Designing an antibody Fv against the Sigma S-regulator RssC

Our target is the Sigma S-regulator RssC from the Klebsiella/Raoultella group, possibly just one domain of it: MKWTVLNTIICPHSGVAFSSICGLRFLKFIVWYEADILLIPGESMKLYSSKVLINNKYHFFKVYNIATYSDTQWESLRERPSCPS

Our starting binder is this antibody Fv: VH: EVQLQESGPSLVKPSQTLSLTCSVTGDSILSDYWSWIRKFPGNKLEYMGYILDEEDPEYHPSLKSRISITRDTSKNQYYLQLNSVTTEDTATYYCARHVLRYWGQGTSVTVSS VL: DIVLTQSPATLSVTPGDSVSLSCRASQSVTMNLHWYQQKSHESPRLLIKYAMVLQSGIPSRFSGSGSGTDFTLSINSVETEDFGMYFCQQNSGTSDTFGGGTKLEIK

Co-folded model of the target and the binder:
């Protein structure tokens, strides 16, 4: 399934990131992940359980959590990221 | 703790096939990124390719015609085969995981008559 | 392939000096540029991920900056254990590539 990356927040010192993503019919989620590539706003990607396909290249992608997008949750993460120690 | 260890011959003759093994401990090689990198004399690094889960490996275009990366999940090992070697393939070969965060110690391979 | 050009090739310094190492990409890699250190007789060690994210266990005197095509690794107050090779690497293109390296050596 194809997704478009909307925004990304990077945790300092851990490499964990949070991205908001948009799919078909404006389905929006927040994904907590660790990967070998940073997801850049505007990129189109196919998401799998342990990898992501961007520009016809597979990249390691470990999902920690996925949640339905809400503005309130995103702003909370932006102000106080739930970064692992 | 994830640990990687290269093993294989230290000397290979021109035109032969170089075969190396990476033994992984501390994690399963399933569902992760497993790479081969080599360092030439003069400290130049070359990314050779990787294997991820059950999908076809991805190789550097300059090596595509003679490289093969495979794995054996029951042994928790993955392998490099480089066909038709020349003296220009003399290098230290590393296995590595992730955005190359976990590296093996490296194994020196000399190609000479 | 995306070519990464590192400069200078060799940097001779005295412990306590602050230094900057350059990596320039032939086309944009966005933030997908990573820095490695390799000391003599050791395997490479990841220092910086995504141009500027300092990795766990790496001293805070190391920092990274830049995006797109121009990137810098900075070492504030070089220590004797910092001498060795430094490589940049990108994984944004169809093939991963490394820079030619910068040797940091004692003056």
């Amino acid at each position: 399934m194809k997704w478009t990356v909307l925004n990304t927040i990077i945790c300092p010192h851990s490499g964990v990131a949070f991205s908001s993503i948009c799919g078909l019919r404006f389905l929006k989620f927040i994904v907590w992940y660790e990967a070998d590539i940073l997801l850049i706003p505007g990129e189109s990607m196919k998401l799998y359980s342990s990898k992501v396909l961007i520009n016809n290249k597979y990249h390691f992608f470990k999902v920690y959590n996925i949640a339905t997008y809400s503005d309130t949750q995103w702003e909370s993460l932006r102000e106080r990221p739930s970064c692992p120690s | 703790e994830v640990q990687l260890q290269e093993s294989g011959p230290s000397l290979v003759k021109p035109s032969q096939t170089l075969s190396l093994t990476c033994s992984v401990t501390g994690d399963s090689i399933l569902s992760d990124y497993w790479s081969w990198i080599r360092k030439f004399p003069g400290n130049k690094l070359e990314y050779m390719g990787y294997i991820l889960d059950e999908e076809d490996p991805e190789y550097h275009p300059s090596l595509k015609s003679r490289i093969s990366i495979t794995r054996d999940t029951s042994k928790n090992q993955y392998y490099l085969q480089l066909n038709s070697v020349t003296t220009e393939d003399t290098a230290t070969y590393y296995c590595a995981r992730h955005v190359l965060r976990y590296w093996g110690q490296g194994t020196s391979v000399t190609v000479s008559s | 392939d995306i070519v990464l050009t590192q400069s200078p090739a060799t940097l001779s310094v005295t412990p306590g000096d602050s230094v900057s190492l350059s990596c320039r990409a032939s086309q944009s890699v966005t933030m997908n540029l990573h820095w490695y250190q390799q000391k003599s007789h050791e395997s490479p060690r990841l220092l910086i991920k995504y141009a500027m994210v300092l990795q766990s266990g790496i001293p805070s005197r190391f920092s990274g900056s830049g995006s797109g095509t121009d990137f810098t690794l900075s070492i504030n107050s070089v220590e004797t254990e910092d001498f060795g090779m430094y490589f940049c690497q990108q994984n944004s293109g169809t093939s991963d590539t490394f820079g030619g390296g910068t040797k940091l050596e004692i003056k």

The site centres on the target's stretch from Glu34 to Ile40, where acidic side chains give way to hydrophobic ones and the backbone is open to hydrogen bonds. VL lies along this stretch and reaches Lys57, while VH meets Asp36 and the strand residues Lys51, Tyr58, His59 and Phe60.

Every structure and outcome here is a computed prediction, and nothing has been measured. Binder residues are marked VH or VL, unmarked residues are the target's, and numbering is sequential along each chain. We compare each variant with the baseline, the best design so far.

With VL Asn32Tyr/Asn91Tyr, the binder is predicted to bind far less tightly. These asparagines, in CDR-L1 and CDR-L3, hydrogen-bond to the backbone of Leu38 and Asp36 respectively. The variant cannot be placed reliably on the target, so we can only infer that bulky rings fit poorly where small amides approach the backbone. We keep the starting design.

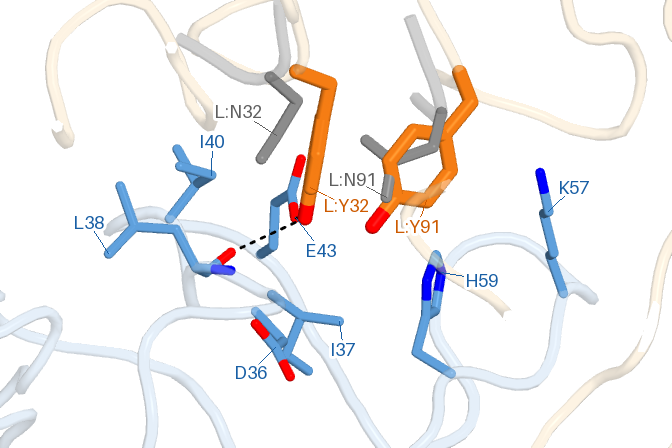
VL Asn32Tyr/Asn91Tyr near Asp36, Leu38 and Lys57, with old side chains gray, new ones orange and target residues blue. Throughout, dashed lines are the polar contacts of just the one model drawn; the discussion ignores those that don't recur across predictions.

VL His34Arg/Lys49Tyr leaves the predicted hold on the target about as it was. Both original residues only graze the target. The CDR-L1 arginine now bonds to the Asp36 backbone, and the framework tyrosine rests on Gly15. Elsewhere, VH Arg101 gains a salt bridge to Glu34, while VL Leu54 stops packing against His13. The new contacts bring no clear benefit, and the baseline stands.

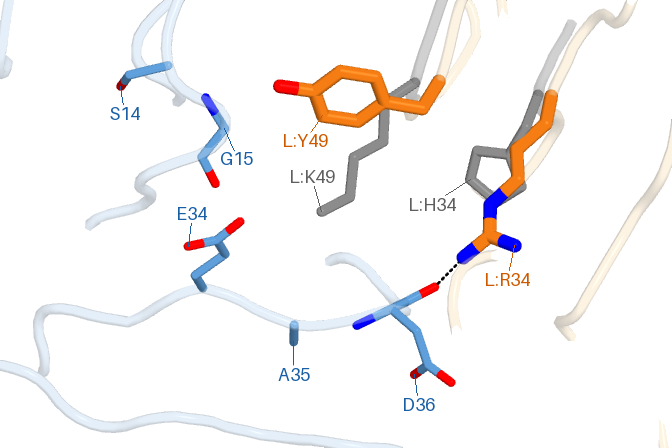
VL His34Arg/Lys49Tyr beside Gly15, Glu34, Ala35 and Asp36.

In the VL Ser92Tyr variant, predicted recognition of the target is better. This CDR-L3 serine has no steady partner, whereas tyrosine reaches far enough to brush Ile37, Glu43, Asn55 and Lys57. The contacts are light, but a ring with a polar tip plausibly suits this mixed hydrophobic and polar patch. We carry the swap forward.

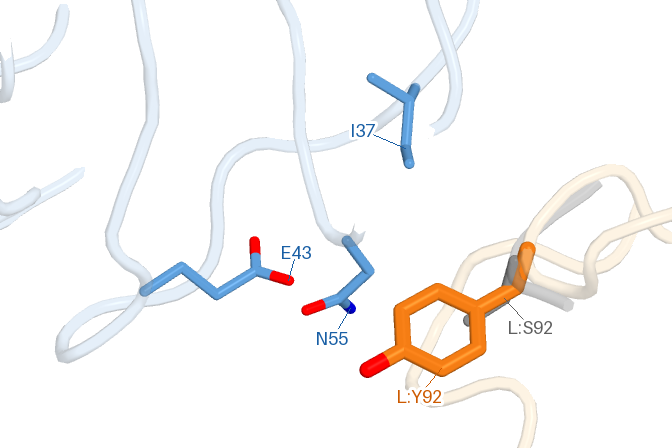
VL Ser92Tyr with Ile37, Glu43 and Asn55.

The VL Thr30Pro/Tyr50Gly variant is expected to bind less avidly than the baseline. Proline in CDR-L1 lies against Ile40, much as threonine does. In CDR-L2, however, glycine gives up the tyrosine's packing against Ile37 and Leu38 and its bond to the Ala35 backbone. That is the likelier cause, though the swaps come together. Neither is kept.

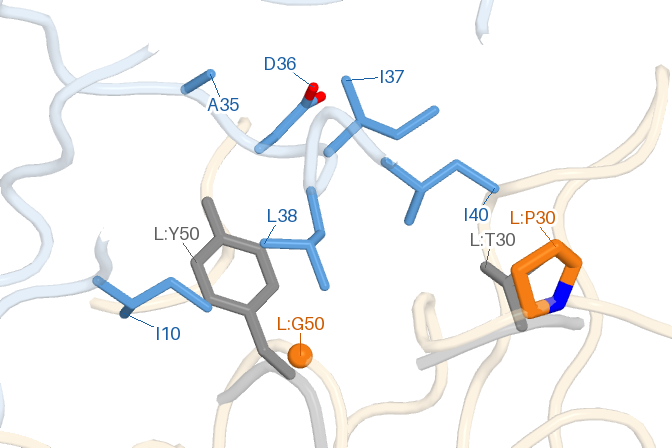
VL Thr30Pro/Tyr50Gly around Ala35, Ile37, Leu38 and Ile40.

Following VL Leu54Phe/Asn91Glu, modelled binding is sharply reduced. In the baseline, the CDR-L2 leucine bonds to His13 backbone to backbone, and the asparagine links to Asp36 and Lys57. No dependable arrangement emerges for the variant. An acid close to Asp36 may be repelled, but we cannot separate that from the added phenylalanine, and we drop both.

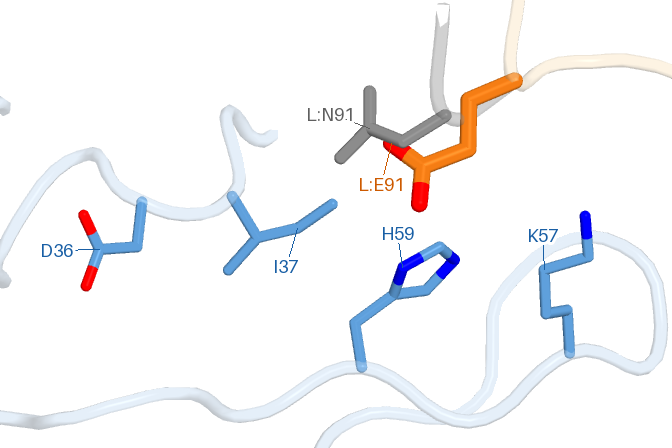
VL Asn91Glu near Asp36, Lys57 and His59.

If you make VL Tyr50Arg/Gly93Tyr, predicted binding goes down a long way. You remove the ring that covers Ile37 and Leu38, and add bulk at a CDR-L3 glycine whose backbone bonds to Lys57. Either could matter, and the modelled complex is too uncertain to show new contacts. The baseline is unchanged.

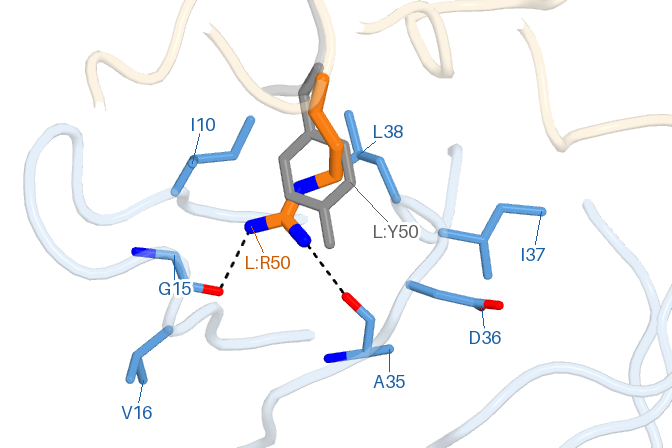
VL Tyr50Arg beside Ile10, Ala35, Ile37 and Leu38.

With VH Tyr33Phe/VL Ser95Arg, the binder is predicted to bind about as tightly. In CDR-H1, phenylalanine keeps the tyrosine's contact with Phe60 and also meets Lys51, Tyr58 and His59. In CDR-L3, arginine loses the serine's faint touch on Lys57. The hydroxyl seems dispensable here, unless the swaps offset each other. Neither is adopted.

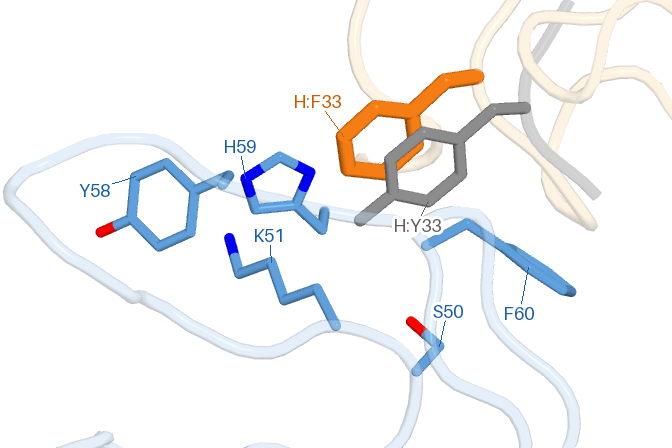
VH Tyr33Phe among Lys51, Tyr58, His59 and Phe60.

VL Leu54Ile/Tyr92His leaves the computed hold on the target looser. Isoleucine only skims Pro12 and His13, without the leucine's backbone bond, and histidine retains none of the tyrosine's light contacts. VL Val53 gains packing against Pro12, apparently too little to compensate. We stay with leucine and tyrosine.

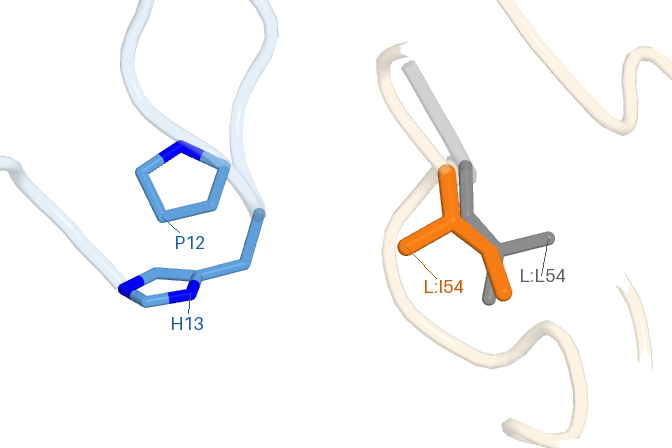
VL Leu54Ile next to Pro12 and His13.

In the VH Asp32Tyr/Asp56His variant, modelled recognition is better. The CDR-H1 tyrosine still lies against Phe60 and adds a hydrogen bond to Glu34. The CDR-H2 histidine just reaches Lys51, where aspartate has no lasting contact. An aromatic hydrogen-bond donor probably suits a spot between a phenylalanine and a glutamate better than an acid does, although neither swap is tested alone. Both join the baseline.

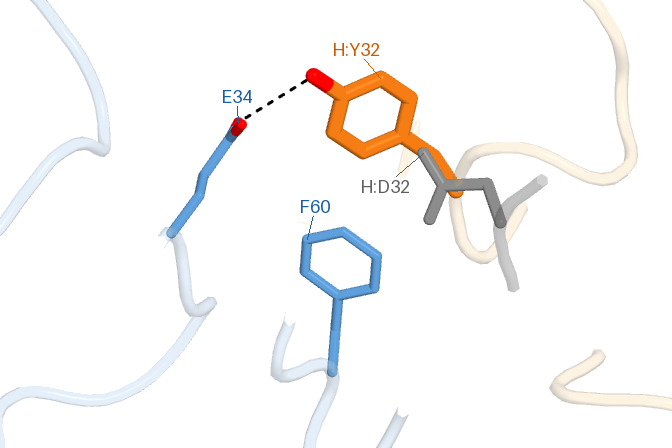
VH Asp32Tyr with Glu34 and Phe60.

The VL Gly93Arg/Thr94Gln variant is expected to bind more avidly than the baseline. These CDR-L3 positions behave as before: the first bonds to Lys57 through its backbone, and the second grazes it. The only addition is VH Leu52 settling against Lys51, so the contacts do little to explain the gain. We keep both swaps.

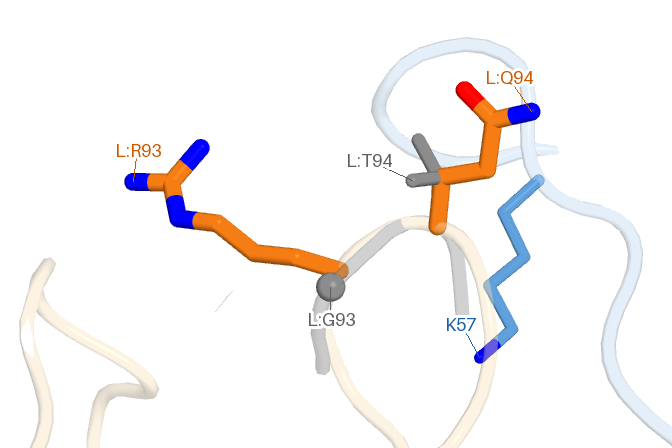
VL Gly93Arg/Thr94Gln beside Lys57.

Following VL Met31Leu/Asn91Ser, predicted binding is reduced. Leucine in CDR-L1 preserves the contact with Leu38, and serine preserves the bonds to Asp36 and Lys57. Farther away, VL Lys49 gains a bond to the Ala35 backbone, while VH Tyr32 loses its packing against Glu34. A subtle shift may be responsible, but the cause is unclear. We set the pair aside.

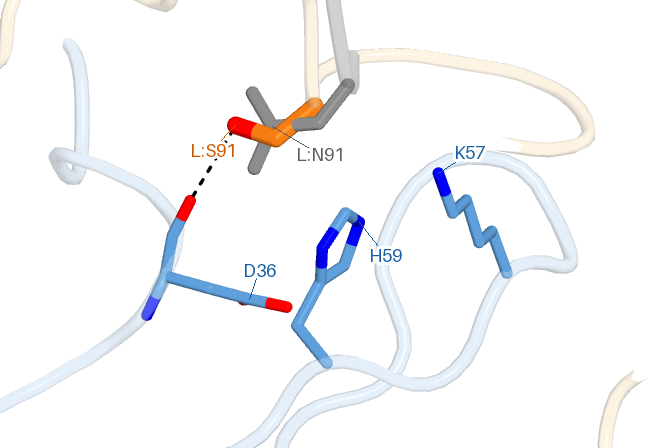
VL Asn91Ser near Asp36, Lys57 and His59.

If you make VL Asn32His, computed binding goes down steeply. Histidine keeps the asparagine's contacts with Ile37 and Leu38, including the backbone bond, and even adds Ile40. But look at the neighbours: VL Thr30 comes off Ile40 and VL Met31 off Leu38, while VH Tyr32 loses packing against Glu34. The larger ring seems to fit at their expense, so asparagine stays.

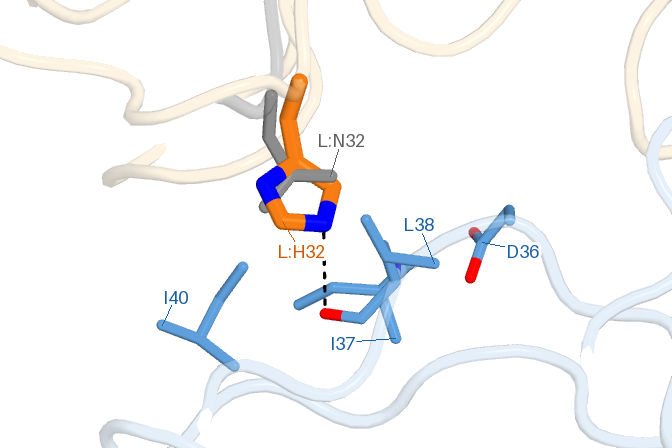
VL Asn32His alongside Ile37, Leu38 and Ile40.

With VL Tyr50Gln/Arg93Pro, the binder is predicted to bind far less tightly. The tyrosine spans Ile10, Asp36, Ile37 and Leu38 and bonds to the Ala35 backbone, whereas glutamine meets only Leu38. Proline, which restricts the backbone and has no amide hydrogen, loses the bond to Lys57. Packing also lapses between VH Tyr32 and Glu34, and between VL Val53 and Ile10. Both swaps may contribute, and neither is kept.

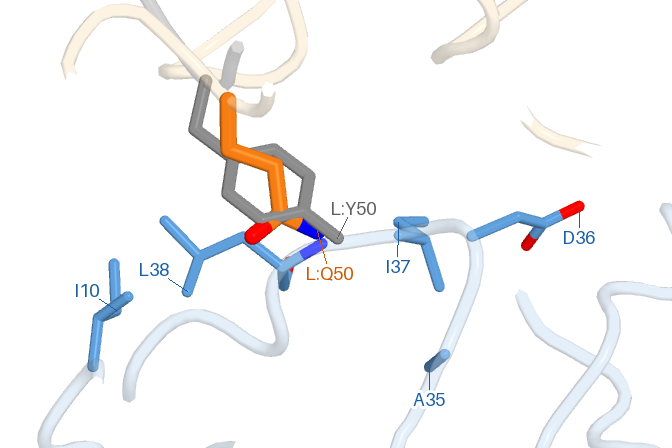
VL Tyr50Gln with Ile10 and the stretch from Ala35 to Leu38.

VH Ser31Glu/His98Gly leaves the predicted hold on the target tighter. The CDR-H1 serine makes no stable contact, but glutamate lies against Phe60 and forms a salt bridge with Lys62. In CDR-H3, glycine surrenders the histidine's bond to Asp36. VH Tyr50 gains packing against Lys57, while VL Tyr92 and VL Arg93 lose their bonds to Asn55 and Lys57 respectively. The new charge pair may outweigh those losses, though the glycine could also help. Both go forward.

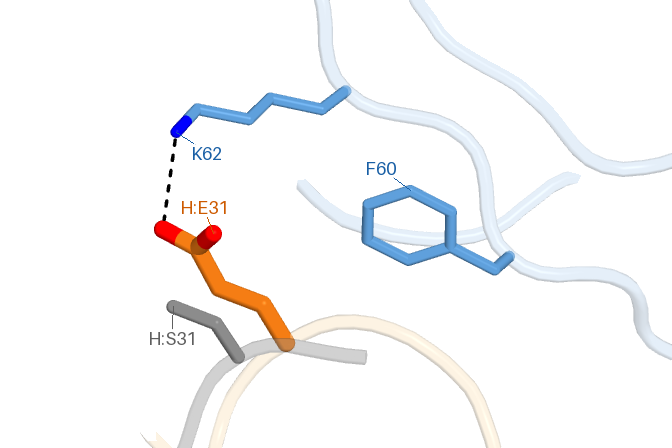
VH Ser31Glu beside Phe60 and Lys62.

In the VH Tyr32Phe/VL Asp96Tyr variant, modelled recognition is much poorer. One swap removes the hydroxyl that can bond to Glu34, and the other removes the CDR-L3 charge that pairs with Lys57. With no trustworthy model of the new complex, those polar losses remain a likely explanation only. The baseline holds.

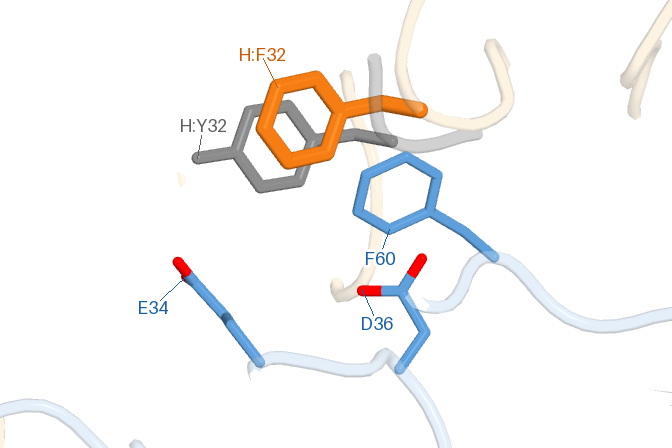
VH Tyr32Phe near Glu34, Asp36 and Phe60.

The VL Asn32Arg variant is expected to bind less avidly than the baseline. Arginine keeps the bond to the Leu38 backbone and gains a salt bridge to Glu43, but its packing moves from Ile37 and Leu38 to Ile40 and Ile54. VH contacts rearrange too, with VH Glu31 losing packing against Lys62 and VH Tyr50 against Lys57. Again a larger residue appears to disturb the wider fit, and we retain asparagine.

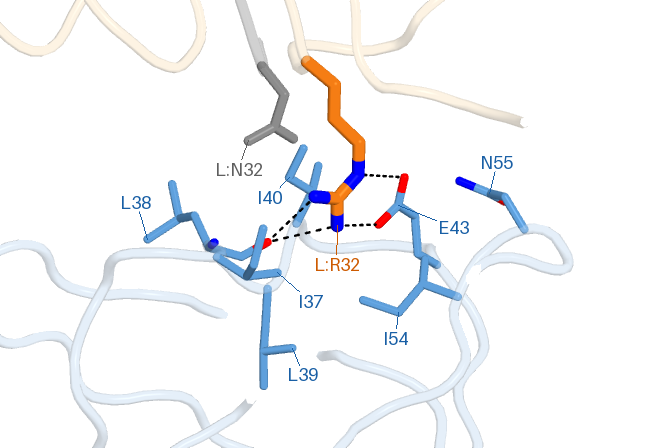
VL Asn32Arg among Leu38, Ile40, Glu43 and Ile54.

Following VH Tyr32Phe/VL Tyr50Phe, predicted binding is greatly reduced. The VH ring still meets Phe60, and the VL ring still covers Asp36, Ile37 and Leu38. Gone are the hydrogen bonds to Glu34 and to the backbone of Ala35 and Ile37, along with some packing at Glu34, Ile10 and Lys62. Only the hydroxyls are removed, so at least one appears important. Both tyrosines stay.

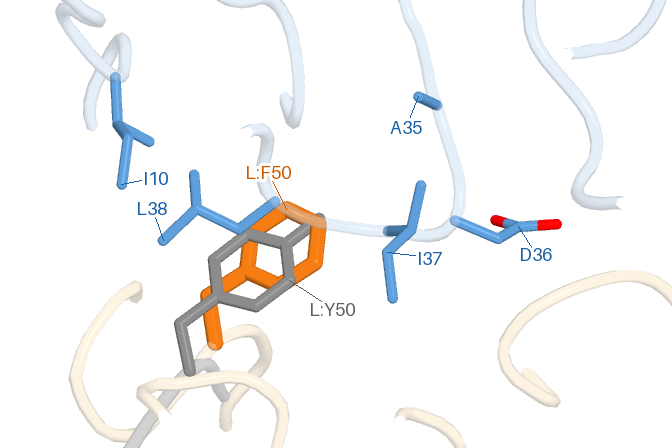
VL Tyr50Phe beside Ile10, Ala35, Ile37 and Leu38.

The best design therefore carries VH Ser31Glu/Asp32Tyr/Asp56His/His98Gly and VL Ser92Tyr/Gly93Arg/Thr94Gln. It is predicted to bind far better than the start, and its interface is modelled with confidence. Here is its sequence: VH: EVQLQESGPSLVKPSQTLSLTCSVTGDSILEYYWSWIRKFPGNKLEYMGYILDEEHPEYHPSLKSRISITRDTSKNQYYLQLNSVTTEDTATYYCARGVLRYWGQGTSVTVSS VL: DIVLTQSPATLSVTPGDSVSLSCRASQSVTMNLHWYQQKSHESPRLLIKYAMVLQSGIPSRFSGSGSGTDFTLSINSVETEDFGMYFCQQNYRQSDTFGGGTKLEIK

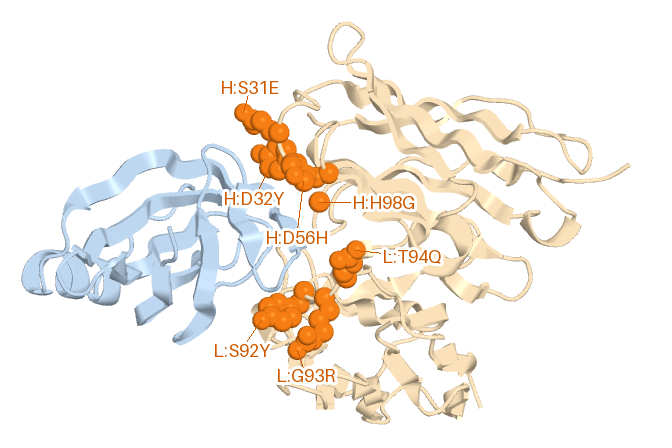
The whole final complex, with the target pale blue, the binder pale orange and side chains that differ from the start as orange spheres.

So what does this target want? Along Ala35 to Leu38, the predictions favor side chains that hydrogen-bond to the backbone: compact asparagines at VL 32 and VL 91, and a tyrosine at VL 50 that also covers the hydrophobic residues. They favor tyrosine at VL 92, near Ile37 and Glu43, and at VH 32, between Glu34 and Phe60. The target's lysines are met by acids, with VH Glu31 at Lys62, VH Asp53 at Lys51 and VL Asp96 at Lys57, though none of these pairings is tested alone.

The predictions argue against enlarging VL Asn32, replacing VL Asn91 or VL Tyr50, and stripping the hydroxyls from VH Tyr32 and VL Tyr50 together. The evidence is cleanest at VL 32 and VL 92, where swaps are made singly. Above all, they favor judging a swap by the whole interface, since even a new salt bridge can come with a poorer fit elsewhere.